Researcher: The target is the bacterial toxin RelE: MYELILSPDAEKALSKLQRSDRKLFKQIASAIDQLAGDPFLGKPLVENLKGFHSYRVRDYRILYEIENKFLRVLILQIQHRKEVYR

The starting binder is a nanobody: QVQLQESGGGLVQAGGSLRLSCAASGNTGILLLMGWYRQAPGKEREFVASIRLSGRTDYADSVKGRFTISRDNAKNTVYLQMNSLKPEDTAVYYCAVSRTLSGGRDGGFDYWGQGTQVTVSS

The predicted pose of the binder on its target:
Amino acid sequence: MYELILSPDAEKALSKLQRSDRKLFKQIASAIDQLAGDPFLGKPLVENLKGFHSYRVRDYRILYEIENKFLRVLILQIQHRKEVYR
Amino acid sequence: QVQLQESGGGLVQAGGSLRLSCAASGNTGILLLMGWYRQAPGKEREFVASIRLSGRTDYADSVKGRFTISRDNAKNTVYLQMNSLKPEDTAVYYCAVSRTLSGGRDGGFDYWGQGTQVTVSS
Repeated sequence: MYELILSPDAEKALSKLQRSDRKLFKQIASAIDQLAGDPFLGKPLVENLKGFHSYRVRDYRILYEIENKFLRVLILQIQHRKEVYR
Repeated sequence: QVQLQESGGGLVQAGGSLRLSCAASGNTGILLLMGWYRQAPGKEREFVASIRLSGRTDYADSVKGRFTISRDNAKNTVYLQMNSLKPEDTAVYYCAVSRTLSGGRDGGFDYWGQGTQVTVSS
């Protein structure tokens, strides 16, 4: 199992979901557990985001980085896909 | 900083029940892991139970089926329901929490409570 850490941005997003959408909050919390067990479940990103991975939960994505040397996963962003492309 | 306040300890006869509570306050952030440890006189501190933000739980073999851990994320509070208590459950029970999800039962918990005494008489 990898050590898993939330960035301040990810923490803020998850706190907002806890208040606004309890079902999605639980789904993302479960996804975080899965990524700690196997961080290679998400897609590796390319080009300007090379070195990062993305994992989709409904209309949200979890953007994260794997520090394999340290067995560590850093959750960088949890964001709605619409908000990214507006 | 995070402050932890345990409550619910006390004296109970064997076969009885107790419910421990631990509320986290201060600048908590998201607490990815919450748990309970215990230390009996003359013994090392041992893992009792833990619960993740997702609700996934882990229990020491000695308490499985008798103890239930739960959490209320809105209150940043973790509970330990202890049923069918035995004299060997007598210990100081410590609450612990972490902003990281680390592996193992020895994990680096960021914050620890002061402990609450549980005494189970025969």

With residues numbered sequentially along each chain, how does it sit?

Modeller: All structures and binding outcomes here are computed, not measured. In CDR1, Ile30 packs against the target's Leu6, Glu11 and Leu14, and Leu32 against its Leu6. In CDR2, Leu53 rests on target Phe25 and Ala29, Ser54 touches Ala29 and hydrogen-bonds to Asp33, and Arg52 lies against Met1 while forming a salt bridge with Asp33. In CDR3, Leu101 contacts target Met1 and makes a backbone-to-backbone hydrogen bond with Leu4. Framework Asn73 has a backbone hydrogen bond to target Gln18.

Researcher: Each step mutates the best design so far, the parent sequence. How would L32V/R56L change engagement with the target?

Modeller: Predicted engagement weakens greatly, and no reliable pose emerges. Valine shortens the side chain on target Leu6, while leucine replaces a CDR2 arginine that only grazes target Asp33. Either mutation could be responsible.

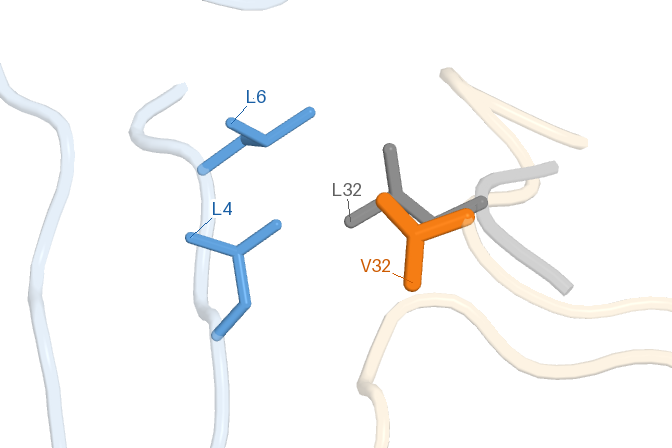
L32V near target Leu4 and Leu6, with the old side chain gray, the new one orange and target residues blue. Here and below, any dashes link polar atoms that lie close in one sampled model; only those that persist from model to model count as bonds in the text.

Researcher: Does G29I/R99D help or hurt?

Modeller: It hurts badly in the prediction, leaving the binder's placement uncertain. Gly29 in CDR1 and Arg99 in CDR3 both just brush target Glu11. Isoleucine may restrict the loop, or aspartate may repel the glutamate; this step cannot separate them.

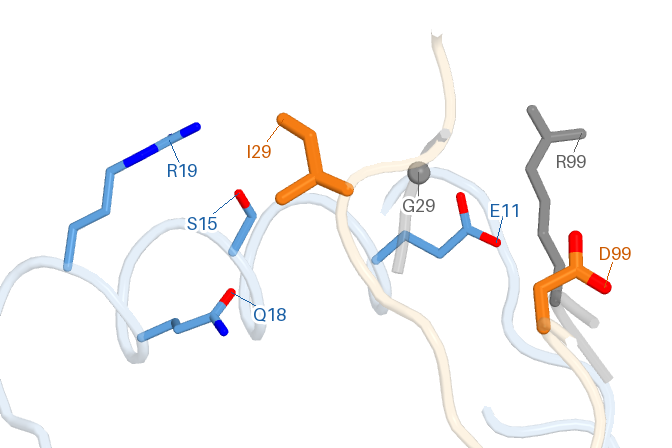
G29I/R99D with target Glu11, Ser15, Gln18 and Arg19.

Researcher: Does L53V weaken or strengthen binding?

Modeller: It sharply weakens predicted binding, with no dependable pose. Leu53 covers helical Phe25 and Ala29 of the target. Valine is also hydrophobic but shorter, so it probably cannot reach that patch as well.

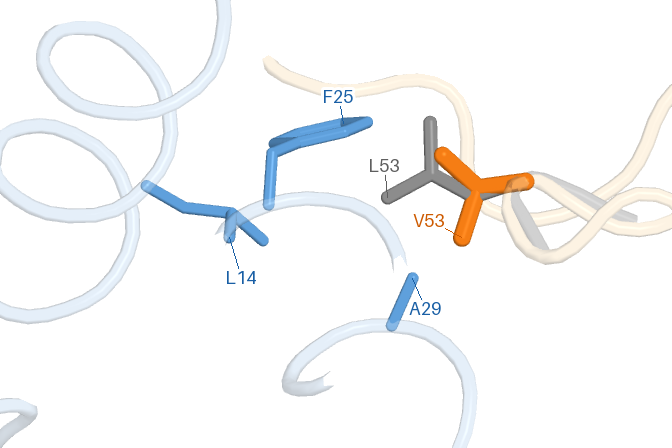
L53V with target Leu14, Phe25 and Ala29.

Researcher: Does S54Q make a better or a worse binder?

Modeller: A far worse one, as modelled, without a convincing placement. Ser54 sits against target Ala29 and offers its hydroxyl to Asp33. Glutamine can hydrogen-bond too, but is probably too long for that spacing.

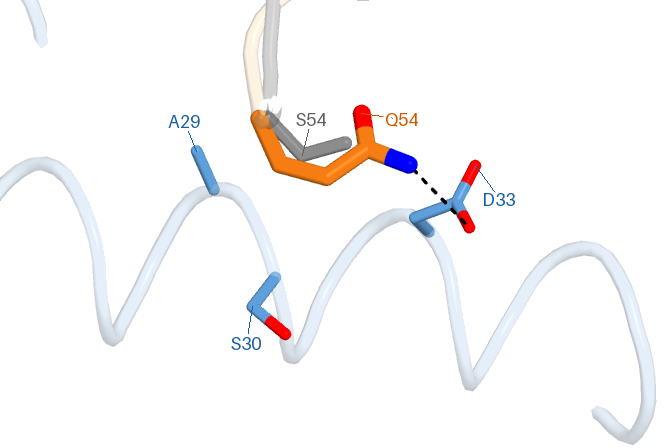
S54Q with target Ala29, Ser30 and Asp33.

Researcher: Rate L101F as a modification.

Modeller: Harmful to predicted binding. The ring keeps the contact with target Met1 and spreads onto Leu4, Ile32, Asp33 and Ala36, but the backbone hydrogen bond to Leu4 disappears. The bulk may push the loop away from that strand, costing more than the extra packing returns.

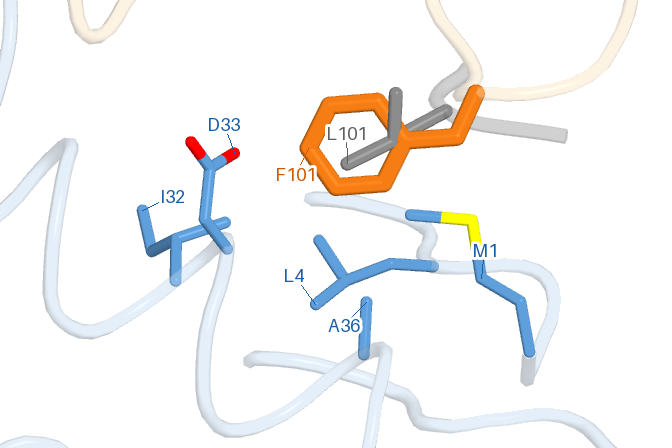
L101F with target Met1, Leu4, Ile32, Asp33 and Ala36.

Researcher: Say we engineered L32K into the binder. Gain, loss, or no real change?

Modeller: A large predicted loss, with no trustworthy pose. Lysine puts a charge where leucine meets target Leu6, and this hydrophobic contact presumably cannot repay the cost of shielding it from water.

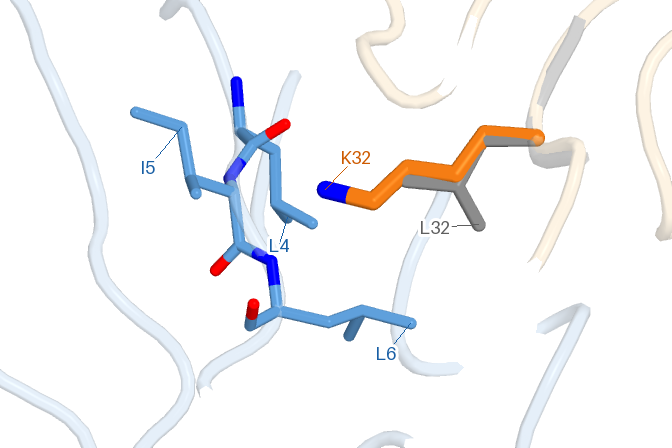
L32K laid onto the parent's pose, with target Leu4, Ile5 and Leu6.

Researcher: How would R52N/S54A change engagement?

Modeller: Modelled engagement falls steeply, and the pose is unresolved. Asparagine lacks the charge for the salt bridge to target Asp33, and alanine lacks the hydroxyl for the hydrogen bond. Losing both partners of that aspartate is a plausible cause, though their shares are unknown.

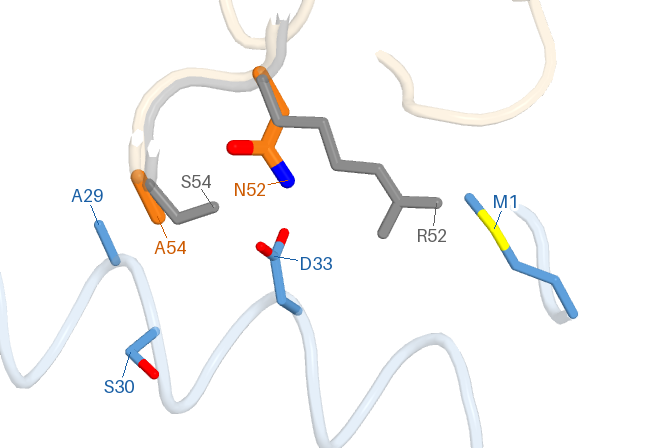
R52N/S54A laid onto the parent's pose, with target Met1, Ala29, Ser30 and Asp33.

Researcher: Does R56S help or hurt?

Modeller: It helps predicted binding and enters the parent sequence. Serine, like arginine, only skims target Asp33, so the contacts don't explain the gain. The earlier leucine here came with L32V, which prevents a clean comparison.

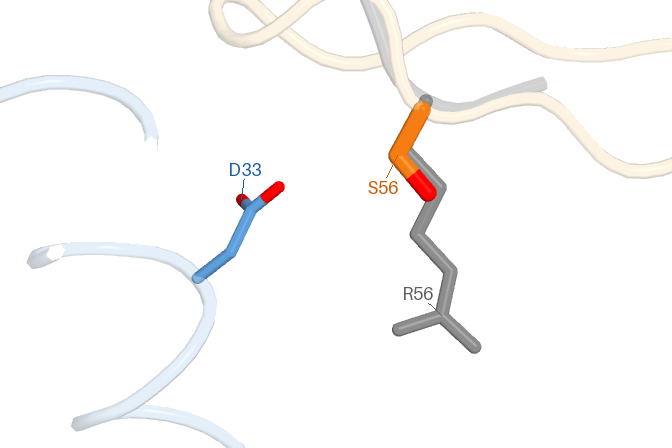
R56S with target Asp33.

Researcher: Does G103D weaken or strengthen binding?

Modeller: It strengthens computed binding and is carried forward. This CDR3 position scarcely meets target Met1 before or after. Elsewhere, binder Ile30 gains a backbone hydrogen bond to target Glu11, and binder Asn73 loses packing against target Phe25. The effect may be indirect, perhaps through loop shape.

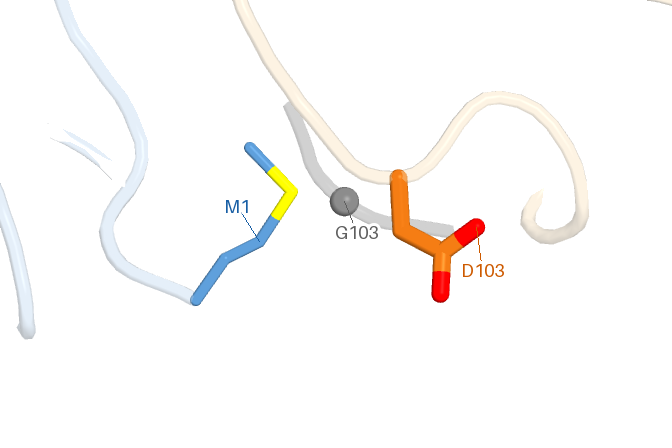
G103D with target Met1.

Researcher: Is the binder better or worse with G29L/L53F?

Modeller: Much worse, by prediction. Leu29 now packs against target Glu11, and binder Ser54 against target Asp33. Phe53 keeps target Ala29 and reaches Leu14 and Ile32, but gives up Phe25. That exchange may fit poorly, although G29L could equally be at fault.

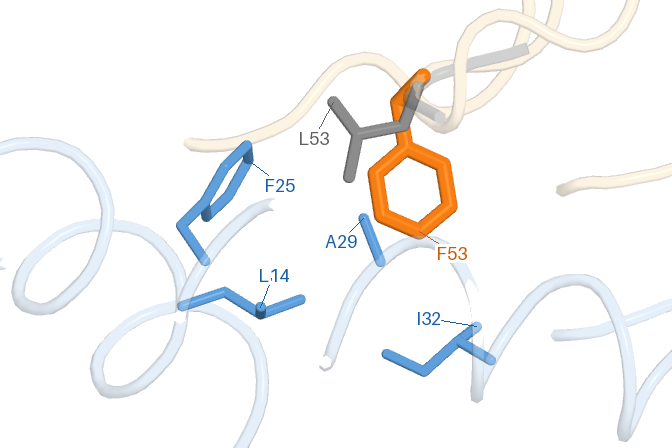
L53F with target Leu14, Phe25, Ala29 and Ile32.

Researcher: How do you rate I30H?

Modeller: Very harmful in the model, which finds no firm placement. In this parent, Ile30 lies against target Leu6, Glu11 and Ser15, with its backbone bonded to Glu11. A flat, polar imidazole probably fills that space less well than a branched hydrocarbon.

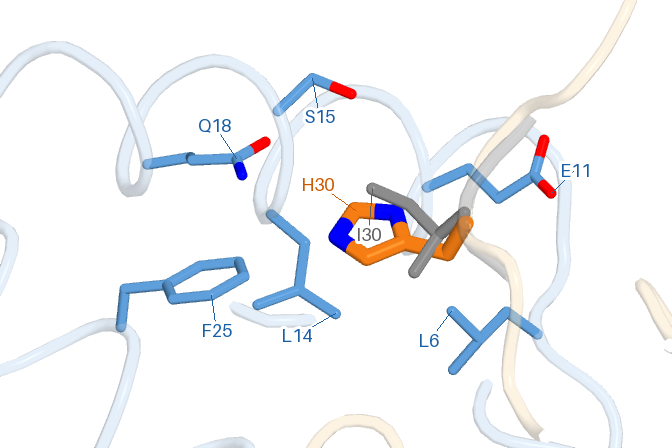
I30H laid onto the parent's pose, with target Leu6, Glu11, Leu14, Ser15, Gln18 and Phe25.

Researcher: Say we introduced R52Y. Gain, loss, or no real change?

Modeller: A heavy predicted loss, with the pose in doubt. Tyrosine might still cover target Met1, but cannot form a salt bridge with Asp33. With only one mutation involved, this points to arginine's charge and reach as important.

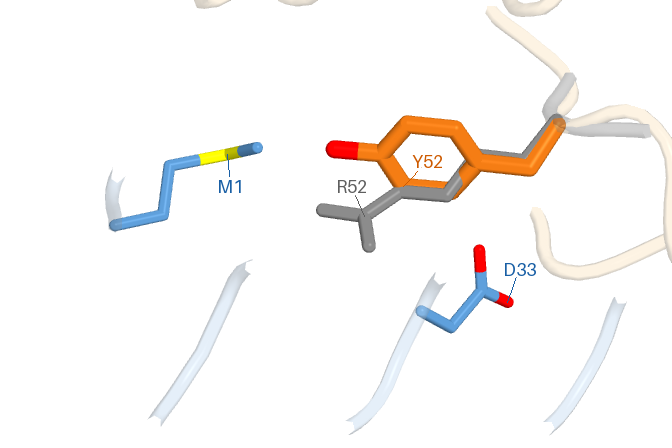
R52Y laid onto the parent's pose, with target Met1 and Asp33.

Researcher: How would L32W/T100Y change engagement?

Modeller: It is predicted to weaken severely, with no credible complex. Large rings replace Leu32, on target Leu6, and CDR3's Thr100, on target Glu3. Either could crowd the target's N-terminal strand.

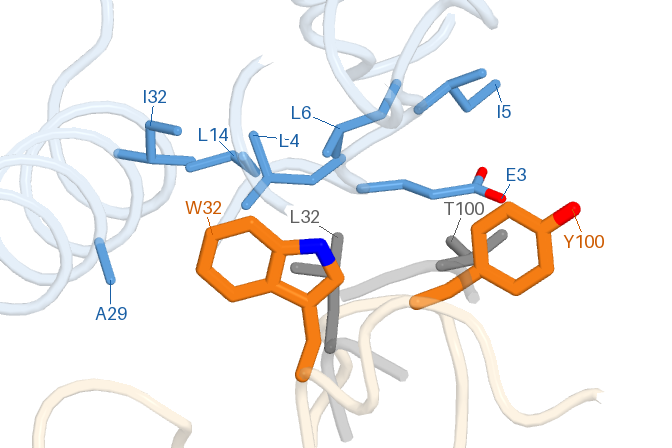
L32W/T100Y with target Glu3, Leu4, Ile5, Leu6, Leu14, Ala29 and Ile32.

Researcher: Does T100A/S102R help or hurt?

Modeller: It helps, according to the prediction, and both mutations join the parent sequence. Ala100 gives up threonine's packing on target Glu3 and only brushes Glu3, Leu4 and Ile5. Ser102 made little contact with target Met1 and Glu3, whereas Arg102 packs along Glu3 and forms a salt bridge with it. That charge pairing is an appealing explanation, but the alanine may contribute.

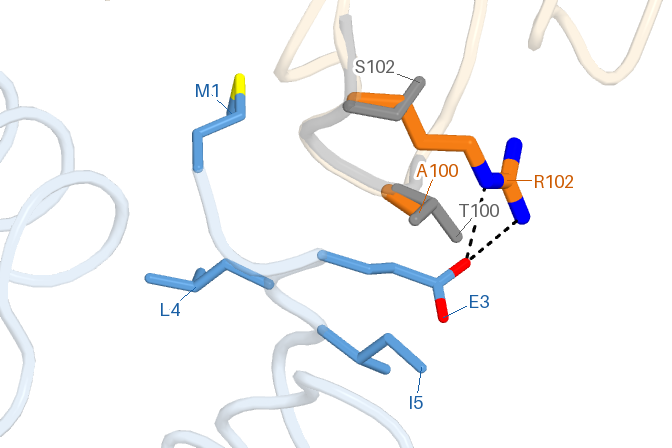
T100A/S102R with target Met1, Glu3, Leu4 and Ile5.

Researcher: Does S54H/R102M weaken or strengthen binding?

Modeller: It greatly weakens expected binding, and no pose is secure. Methionine cannot keep the salt bridge to target Glu3, and histidine adds bulk beside target Ala29 and Asp33. Crowding would fit the S54Q result, but neither mutation is isolated here.

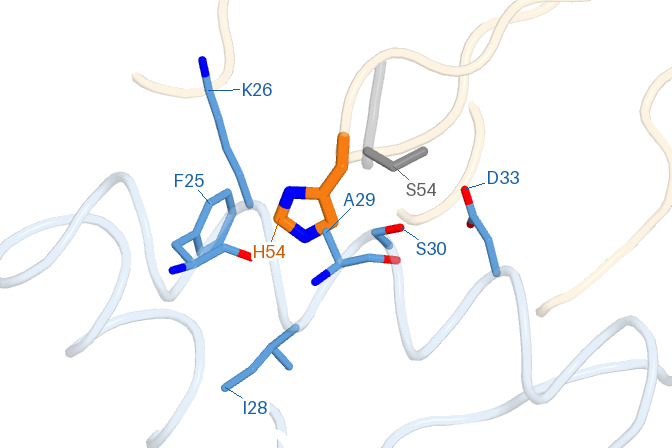
S54H laid onto the parent's pose, with target Phe25, Lys26, Ile28, Ala29, Ser30 and Asp33.

Researcher: Does R102K give a better or a worse binder?

Modeller: Neither; predicted binding stays comparable, and the parent sequence keeps arginine. Lysine preserves the salt bridge to target Glu3 without arginine's packing, while binder Ala100 now packs against that glutamate. Positive charge seems to matter more than which residue supplies it.

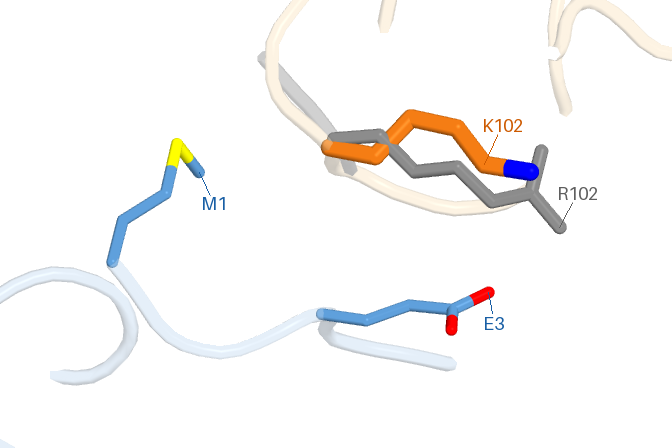
R102K with target Met1 and Glu3.

Researcher: Rate L32V on its own.

Modeller: Harmful, as computed. Valine still contacts target Leu6, while binder Arg52 gains packing on target Asp33 and binder Arg99 a salt bridge to target Glu11. Those contacts don't explain the decline; perhaps valine fills the space less snugly. The drop is milder than with L32V/R56L, but the parent also differs.

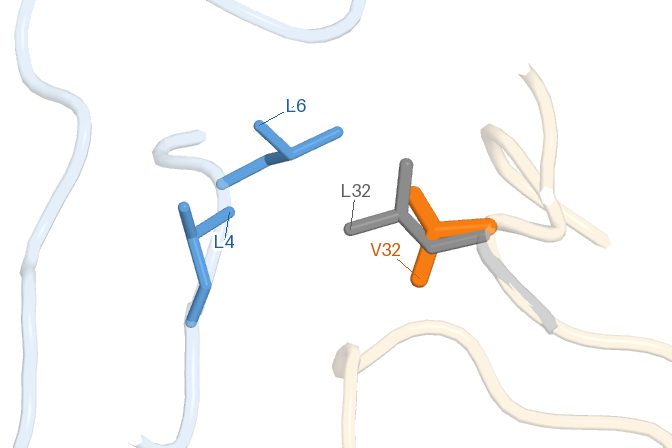
L32V with target Leu4 and Leu6.

Researcher: Say we engineered in L32Y/L53F. Gain, loss, or no real change?

Modeller: A major predicted loss, with no settled pose. Aromatic rings replace the leucines facing target Leu6 and target Phe25 and Ala29. Both sites may be selective for shape, though the blame cannot be divided.

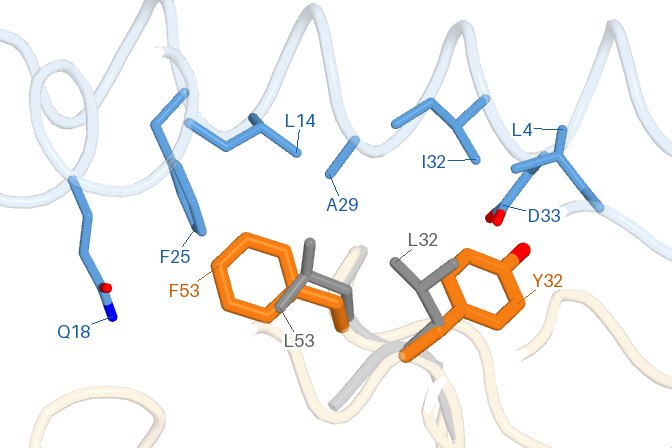
L32Y/L53F laid onto the parent's pose, with target Leu4, Leu14, Gln18, Phe25, Ala29, Ile32 and Asp33.

Researcher: Which design comes out best overall?

Modeller: The one carrying R56S/T100A/S102R/G103D, which has a confidently modelled interface and far better predicted binding than the start: QVQLQESGGGLVQAGGSLRLSCAASGNTGILLLMGWYRQAPGKEREFVASIRLSGSTDYADSVKGRFTISRDNAKNTVYLQMNSLKPEDTAVYYCAVSRALRDGRDGGFDYWGQGTQVTVSS

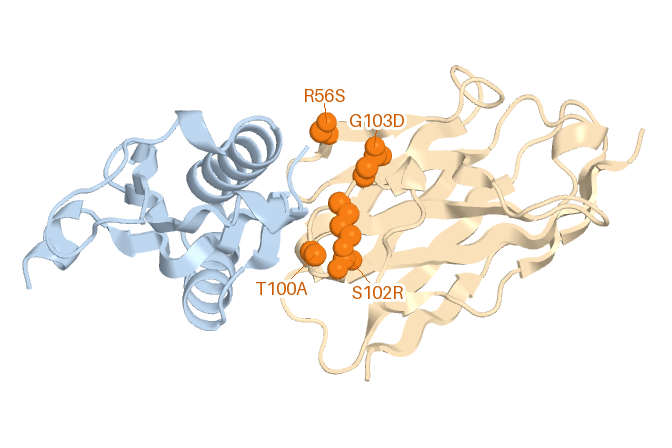
The final complex, with the target pale blue, the binder pale orange and side chains that differ from the start as orange spheres.

Researcher: What does this target want from a binder?

Modeller: The predictions favor aliphatic side chains of the original size on its hydrophobic surface: binder Ile30 against target Leu6, Glu11 and Leu14, Leu32 against Leu6, and Leu53 against Phe25 and Ala29. They favor keeping binder Leu101 on target Met1, with its backbone bonded to Leu4. Binder Asn73 retains its backbone bond to target Gln18, though that position goes untested.

The target's acidic residues appear to want matched partners: binder Arg52 and the small, polar Ser54 for Asp33, and arginine or lysine at binder position 102 for Glu3. The gains come at positions with little or light initial contact, where Ser56, Asp103 and Ala100 paired with Arg102 are favored.

The predictions argue against shortening binder Leu32 or Leu53, placing lysine at 32 or histidine at 30, enlarging Ser54 or Leu101, and removing the charge at 52. Aromatics at 32 and 53 also fare poorly, though only ever alongside another mutation.